Side-chain swaps in a nanobody against dynein light chain

The target was dynein light chain from flowering plants (Mesangiospermae).

Target sequence: MLEGKAVVGETDMLQTMQQDALHLAAKALDIFDVTESTDIARFIKKDFDRVHGPGWQCIVGMDFGSFVTHYHGCFIHFCIGNLAILLFKGLGREVVSSTGDC

Starting nanobody, numbered sequentially along the chain: EVQLVESGGGLVQPGGSLRLSCAASGFSFSSSYYIGWVRRAPGKGEELVAYILALYELTWYADSVKGRFTISADISKNTAYLQMNSLRVEDTAVYYCARLKHALGYEPVPDYWGQGTLVTVSS

Folding the sequences together gives this model.
């Protein structure tokens, strides 16, 4: 179980959408270990797609840089403890990709 | 069995402060359940005031109380607190502690309630 506070960083989401993202992240951490970052990202993205329409992108890790283009009202960067989560709706059609360790 | 016991209500002058407590049993604040406060004023419906997911200190506040009220929790005591500052006559209500379930796209919904504690703000 990951210890630490949830902290919202940069966001342009409505408050209810922010709470959805934070709730899903908390729920994912009940299911997955903090090192299973791809599984956490998939969990959050899939439920966001289901509830808020398709096209969401999610990145999960301890430390990363990011610079993304997103639709208005569709961006949040937050942390739970030292786990960072980026969730945004960007341009593009559905393309499924997987990531692995470098 | 889930039980929620509120305390800390009373009479206070406008601009004053009160601290409400909610002692919970039958579930742990280290779980994924939300704990919060719902208030009911005479002639008005229920208003969700604030809630917290204690494990990660995820908080939410109604716009009407934002900046004035602070919710917190002590997991080791399984107790939630609502610090109410800069109280107004409009804050007069019965305040209920509630355990809340989150539904994506919707406000959380109470599934267990306390008995309520009366807060009266008047000069």
């Amino acid at each position: 179980m990951l210890e630490g506070k949830a902290v919202v960083g940069e966001t342009d989401m409505l408050q209810t959408m922010q709470q959805d993202a934070l709730h899903l992240a908390a729920k994912a951490l009940d299911i997955f270990d903090v090192t299973e970052s791809t599984d956490i990202a998939r969990f959050i993205k899939k439920d966001f797609d289901r509830v808020h329409g398709p096209g969401w992108q999610c990145i999960v890790g301890m430390d990363f840089g990011s610079f993304v283009t997103h639709y208005h009202g569709c961006f949040i960067h937050f942390c739970i403890g030292n786990l960072a989560i980026l969730l945004f709706k960007g341009l593009g059609r559905e393309v499924v990709s997987s990531t692995g360790d470098c | 069995e889930v039980q929620l016991v509120e305390s800390g209500g009373g009479l206070v002058q406008p601009g004053g402060s009160l601290r409400l407590s909610c002692a919970a049993s039958g579930f742990s604040f280290s779980s994924s359940y939300y704990i919060g406060w719902v208030r009911r004023a005479p002639g008005k419906g229920e208003e969700l005031v604030a809630y917290i997911l204690a494990l990660y200190e995820l908080t939410w506040y109604a716009d009407s109380v934002k900046g004035r009220f602070t919710i917190s929790a002590d997991i080791s005591k399984n107790t939630a607190y609502l610090q109410m500052n800069s109280l107004r006559v409009e804050d007069t209500a019965v305040y209920y502690c509630a355990r809340l379930k989150h539904a994506l796209g919707y406000e959380p919904v109470p599934d267990y309630w306390g008995q309520g504690t009366l807060v009266t703000v008047s000069s």

Every structure and outcome described here was computed rather than measured, by predicting each complex and assessing its interface.

The first candidate carried H102N in the binder's CDR3 loop. The starting design could not be placed reliably on the target, so the partners of His102 were unknown. The swap lowered predicted affinity. The variant's placement was equally uncertain, leaving no contacts to explain the loss.

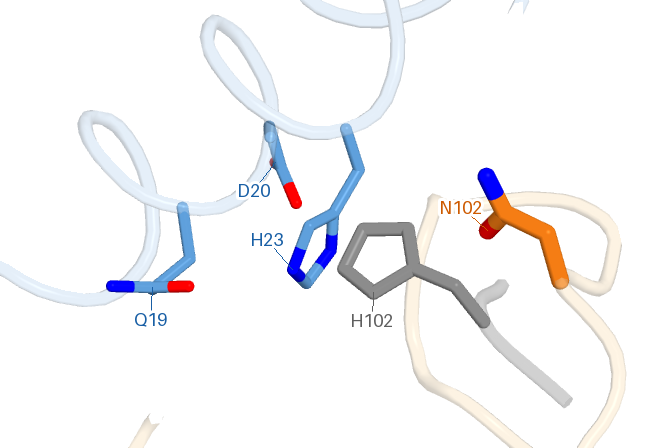
H102N beside target Gln19, Asp20 and His23, with the old side chain in gray, the new one in orange and target residues in blue. These views use one predicted model apiece and draw its polar contacts as dashes; the description keeps to bonds found in a majority of the models.

L104K put a charged side chain in place of CDR3's Leu104, whose partners were also undefined. The modelled complex held together less tightly than that of the baseline, the best design so far and at this point still the starting sequence. No trustworthy pose emerged, so a preference for leucine's hydrocarbon could only be suspected.

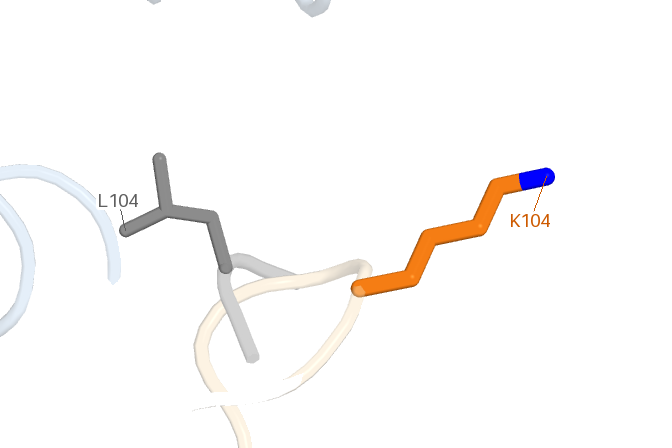
L104K, with the old binder laid onto the new pose and no target residue near enough to draw.

Y34H in CDR1, with Y51S and Y56I in CDR2, replaced three tyrosines that had no established contacts. For predicted binding, the combination was detrimental. Losing aromatic surface may have mattered, but the binding mode remained unresolved and no single swap could be blamed.

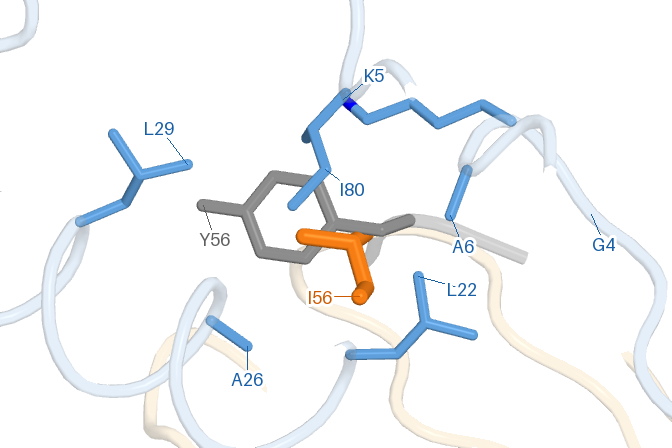
Y56I among target Gly4, Lys5, Ala6, Leu22, Ala26, Leu29 and Ile80.

Another candidate changed one residue in each loop, through S32R, T59Y and L104M, again without known contacts for the originals. Following these swaps, the nanobody was expected to bind more weakly. It too lacked a dependable pose from which to infer a cause, and the starting design remained the baseline.

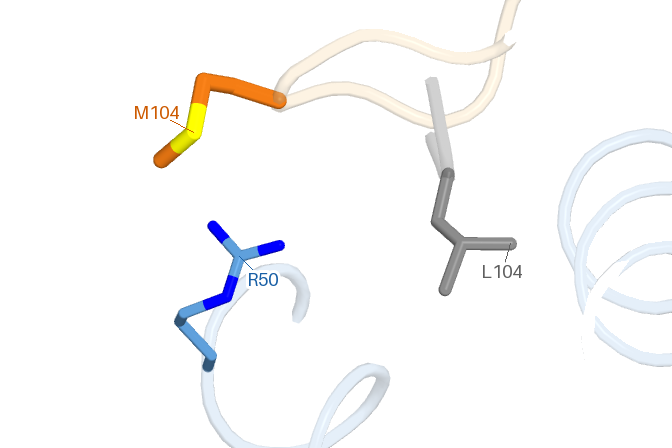
L104M near target Arg50, with the old binder laid onto the new pose.

L55K in CDR2 and A103V in CDR3 replaced two nonpolar residues whose surroundings were uncertain. Together they raised predicted affinity, and both were carried forward. The nanobody now had a credible pose, in which Lys55 formed a salt bridge with target Asp30 while Val103 only grazed target Asp20. The charge pair plausibly helped to orient CDR2, although this candidate did not separate the two contributions.

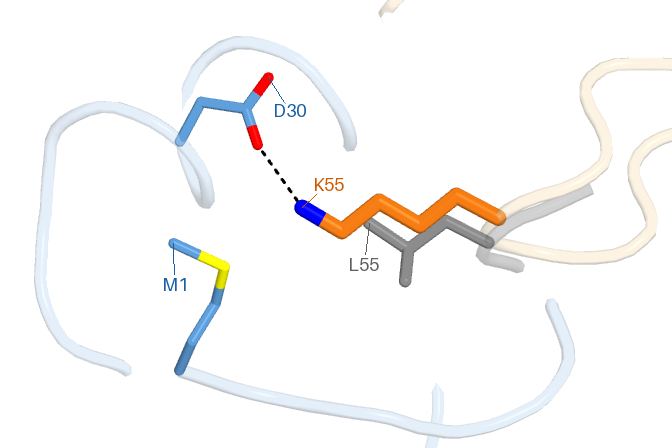
L55K with target Met1 and Asp30.

Y56G removed a CDR2 ring that rested against target Ala26 and Ile80, at a residue whose backbone hydrogen-bonded to that of target Ala6. The modelled complex was far less tight than the baseline, and its pose became unreliable. Glycine can still make backbone hydrogen bonds, so the likely costs were the lost packing between a target helix and strand, and a more flexible loop.

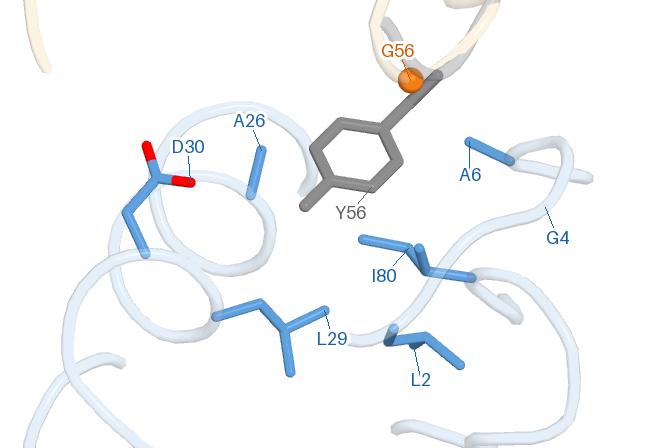
Y56G laid onto the earlier design's pose, near target residues including Ala6, Ala26, Leu29 and Ile80.

Y34T shortened a CDR1 side chain that only brushed target Gln19 and His23. For computed binding the swap was beneficial, and it entered the baseline. Thr34 itself scarcely reached target His23, but the binder's Tyr51, Leu53 and Leu58 all gained packing against that histidine. Meanwhile, binder His102 lost its contact with target Gln19 and its hydrogen bond to target Asp20. The gain therefore seemed indirect, arising from CDR2 settling against the helix.

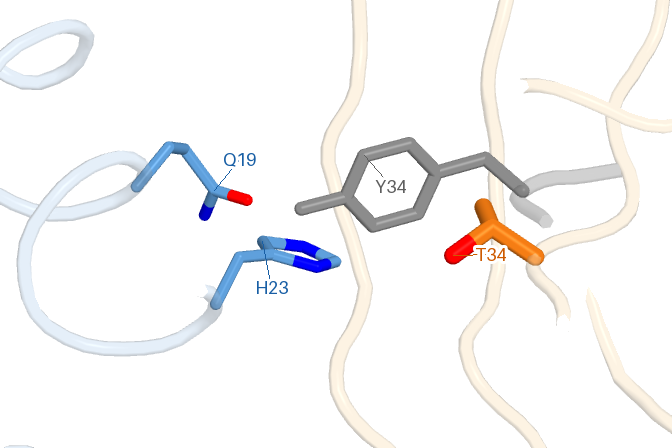
Y34T with target Gln19 and His23.

L53Y enlarged one of those CDR2 residues, the leucine lying against target His23. Following the swap, the nanobody was predicted to bind more weakly. Tyr53 kept that contact, reached target Ala26 and hydrogen-bonded to target Asp30, so the contacts alone did not explain the decline. The ring may have crowded a region already used by neighbouring binder residues.

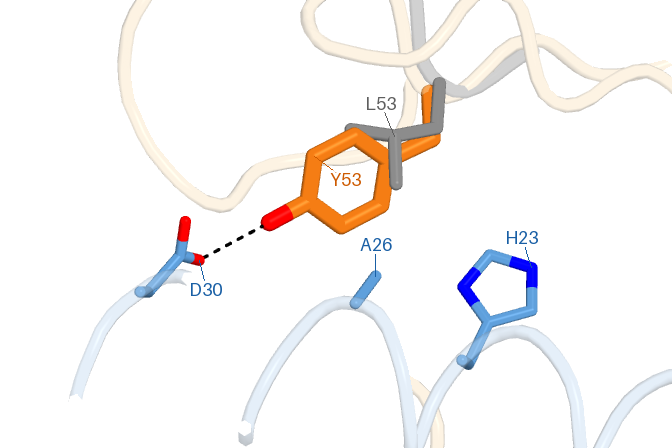
L53Y with target His23, Ala26 and Asp30.

S32R, now on its own, replaced a CDR1 serine that hydrogen-bonded to target Asp30. It lowered predicted affinity, even though Arg32 made a salt bridge to that aspartate and lay along target Ala26, Lys27 and Asp30. Possibly the cost of immobilizing a long side chain, and of placing its charge near target Lys27, outweighed the new interactions.

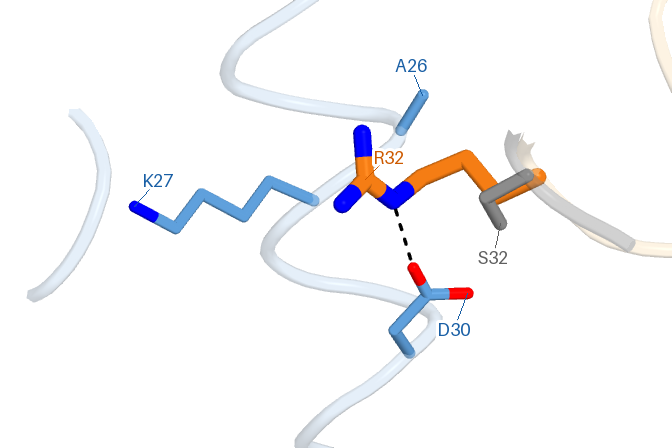
S32R with target Ala26, Lys27 and Asp30.

S31N, A54P and E57D came together. Ser31 in CDR1 and Ala54 in CDR2 had no persistent target contact, whereas Glu57 leaned on target Lys5 and formed a salt bridge with it. The modelled complex was tighter than the baseline, and all three swaps were kept. Asn31 and Pro54 likewise made no lasting contact, and Asp57 still lay against the lysine but without the bridge. Binder Thr59 also lost a backbone hydrogen bond with target Gln19. These contacts did not account for the gain. Proline might have stiffened CDR2 in a useful shape, but its effect was not isolated.

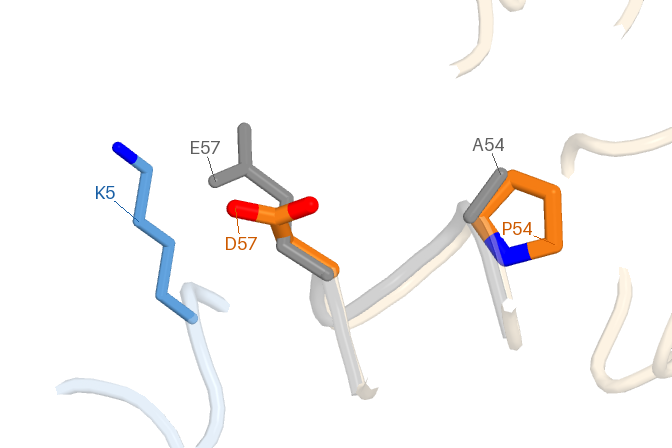
E57D and A54P with target Lys5.

D57N exchanged the aspartate resting on target Lys5 for a neutral residue of nearly the same shape. For predicted binding, this was severely detrimental. Asn57 made only glancing contact with the lysine. Negative charge probably helped to hold this part of CDR2 near the target, even without a direct salt bridge.

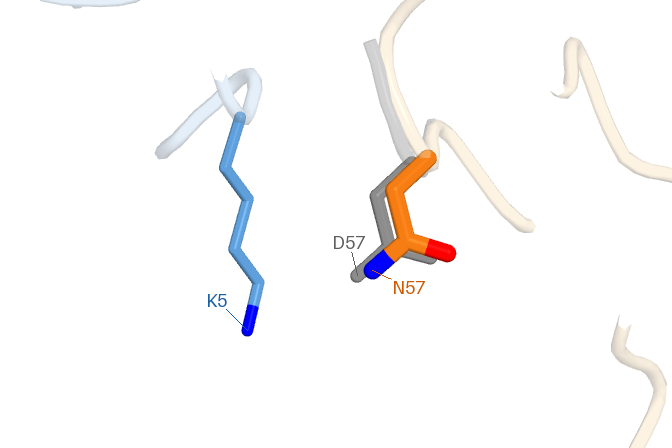
D57N with target Lys5.

Y56I, H102R and L104P altered CDR2 and CDR3 at once. In the baseline, Tyr56 touched target Glu3, Ala26 and Ile80 and paired its backbone with target Ala6. His102 lay against target His23 and hydrogen-bonded to it, while Leu104 nestled among target Asp20, Leu24, Asp47 and Val51. Following the swaps, the nanobody was expected to bind far more weakly. It adopted a different pose, with Ile56 against target Val34, Ile80 and Leu83 and backbone-bonded to target Asn82. Arg102 formed a salt bridge with target Asp30, which Pro104 also touched. The new arrangement apparently could not make up for the original anchors.

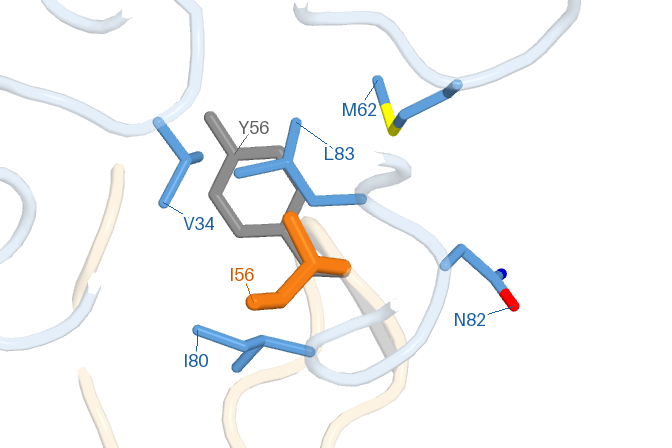
Y56I near target Val34, Met62, Ile80, Asn82 and Leu83, with the old binder laid onto the new pose.

Y56R, L58M and G105K changed the same tyrosine, a CDR2 leucine in contact with target Ala6, Leu22 and His23, and a CDR3 glycine whose backbone hydrogen-bonded to target Asp20. The set sharply lowered predicted affinity and left no reliable pose. Arginine may have suited the tyrosine's largely nonpolar site poorly, and lysine may have hindered CDR3's close approach, but the individual effects could not be separated.

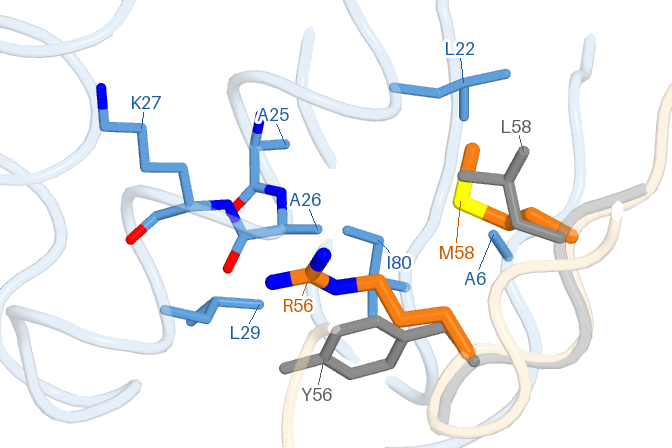
Y56R and L58M laid onto the earlier design's pose, near target residues including Ala6, Leu22, Ala26 and Ile80.

K55N replaced the lysine that, in this baseline, formed salt bridges with both Glu3 and Asp30 of the target. The modelled complex was far less tight, and the nanobody could no longer be placed with confidence. Asparagine lacks both the reach and the charge of lysine. This single swap supported the inference that pairing Lys55 with the target's acidic groups helped to fix the pose.

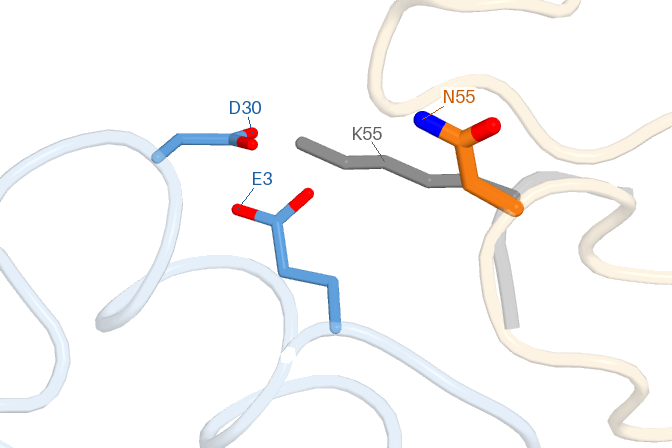
K55N laid onto the earlier design's pose, with target Glu3 and Asp30.

K55L, Y56I and L104P changed that bridging lysine, the tyrosine on target Ala26 and Ile80, and the leucine on target Leu24 and Val51. For computed binding, the trio was highly detrimental, and no convincing binding mode remained. Giving up a charge pair and two packing contacts was a likely cause, though the share of each was unknown.

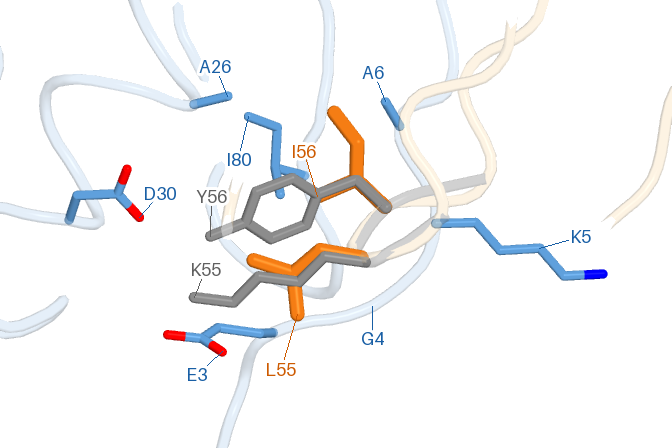
Y56I and K55L laid onto the earlier design's pose, near target residues including Glu3, Ala26, Asp30 and Ile80.

L104Y alone put an aromatic ring where leucine sat among the target's helical residues Asp20, Leu24, Asp47 and Val51. Following the swap, the nanobody was predicted to bind far more weakly, and its pose became uncertain. The site probably accommodated a compact, branched hydrocarbon better than a long, rigid side chain with a polar tip.

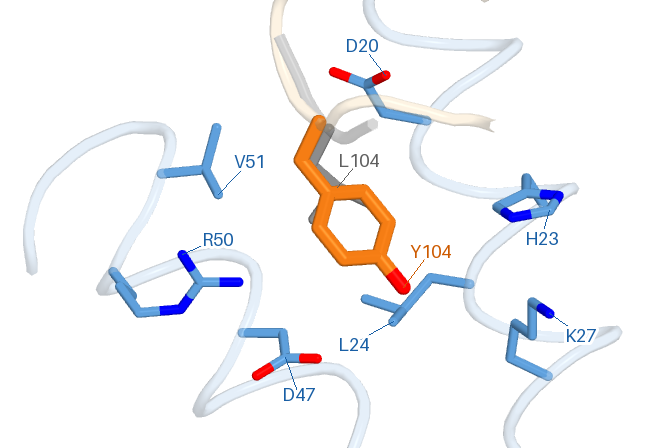
L104Y with target Asp20, His23, Leu24, Lys27, Asp47, Arg50 and Val51.

T34Y returned tyrosine to the CDR1 position where threonine only skimmed target His23. It greatly raised predicted affinity and was kept. Tyr34 now pressed against that histidine and hydrogen-bonded to it. Binder Tyr56 gained a hydrogen bond to target Asp30, and binder His102 recovered its contact with target Gln19 and its bond to target Asp20. In exchange, target His23 lost its hydrogen bond with His102 and its contact with binder Leu58. Since the opposite swap had helped earlier, the preference depended on context. The intervening S31N, A54P and E57D had perhaps positioned the loops so that tyrosine could engage a histidine it had previously only brushed.

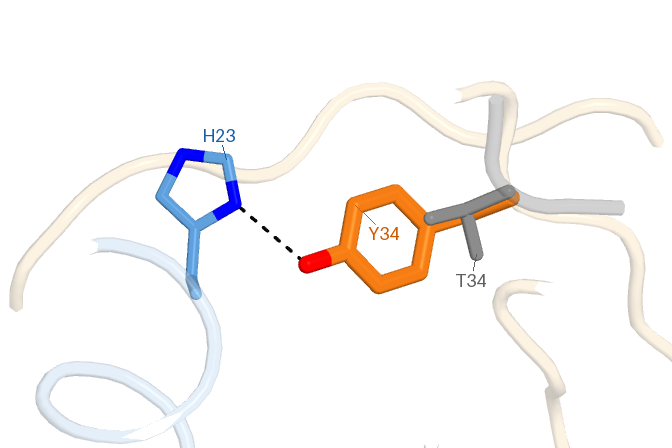
T34Y with target His23.

This candidate was the best overall, with a confidently modelled interface and far better predicted binding than the start. It differed from the starting design by S31N, A54P, L55K, E57D and A103V.

Final sequence: EVQLVESGGGLVQPGGSLRLSCAASGFSFSNSYYIGWVRRAPGKGEELVAYILPKYDLTWYADSVKGRFTISADISKNTAYLQMNSLRVEDTAVYYCARLKHVLGYEPVPDYWGQGTLVTVSS

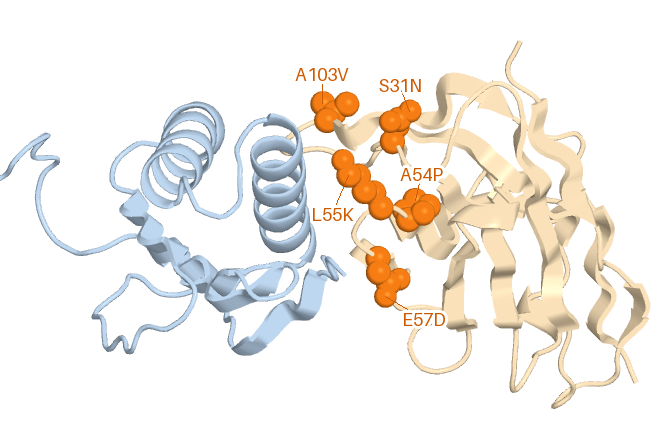
The whole final complex, with the target in pale blue, the binder in pale orange and the side chains that differ from the start as orange spheres.

The predictions favored a binder that followed the target's helical face from Gln15 to Asp30 and reached the strand at Ala6. In CDR2, they called for a long, positively charged residue at 55 to pair with target Asp30, and an acidic one at 57 beside target Lys5. Between them, tyrosine at 56 covered target Gly4, Ala26, Leu29 and Ile80, hydrogen-bonded to Asp30 and paired its backbone with Ala6. Further support came from binder Leu58 on target Ala6 and Leu22, binder Trp60 on target Gln15 and Gln19, and hydrogen bonds linking binder Tyr51 and Thr59 to that same Gln19.

In CDR1, the models favored a small hydrogen-bonding residue at 32 facing target Asp30 and, in the final background, tyrosine at 34 against target His23. In CDR3, they favored leucine at 104 against target Leu24 and Val51, with binder His102 and the Gly105 backbone bonding to target Asp20. They disfavored neutralizing positions 55 or 57, removing the ring at 56, and placing a ring at 104. Bulkier side chains at 32 and 53 were also best avoided, since they added contacts yet weakened predicted binding.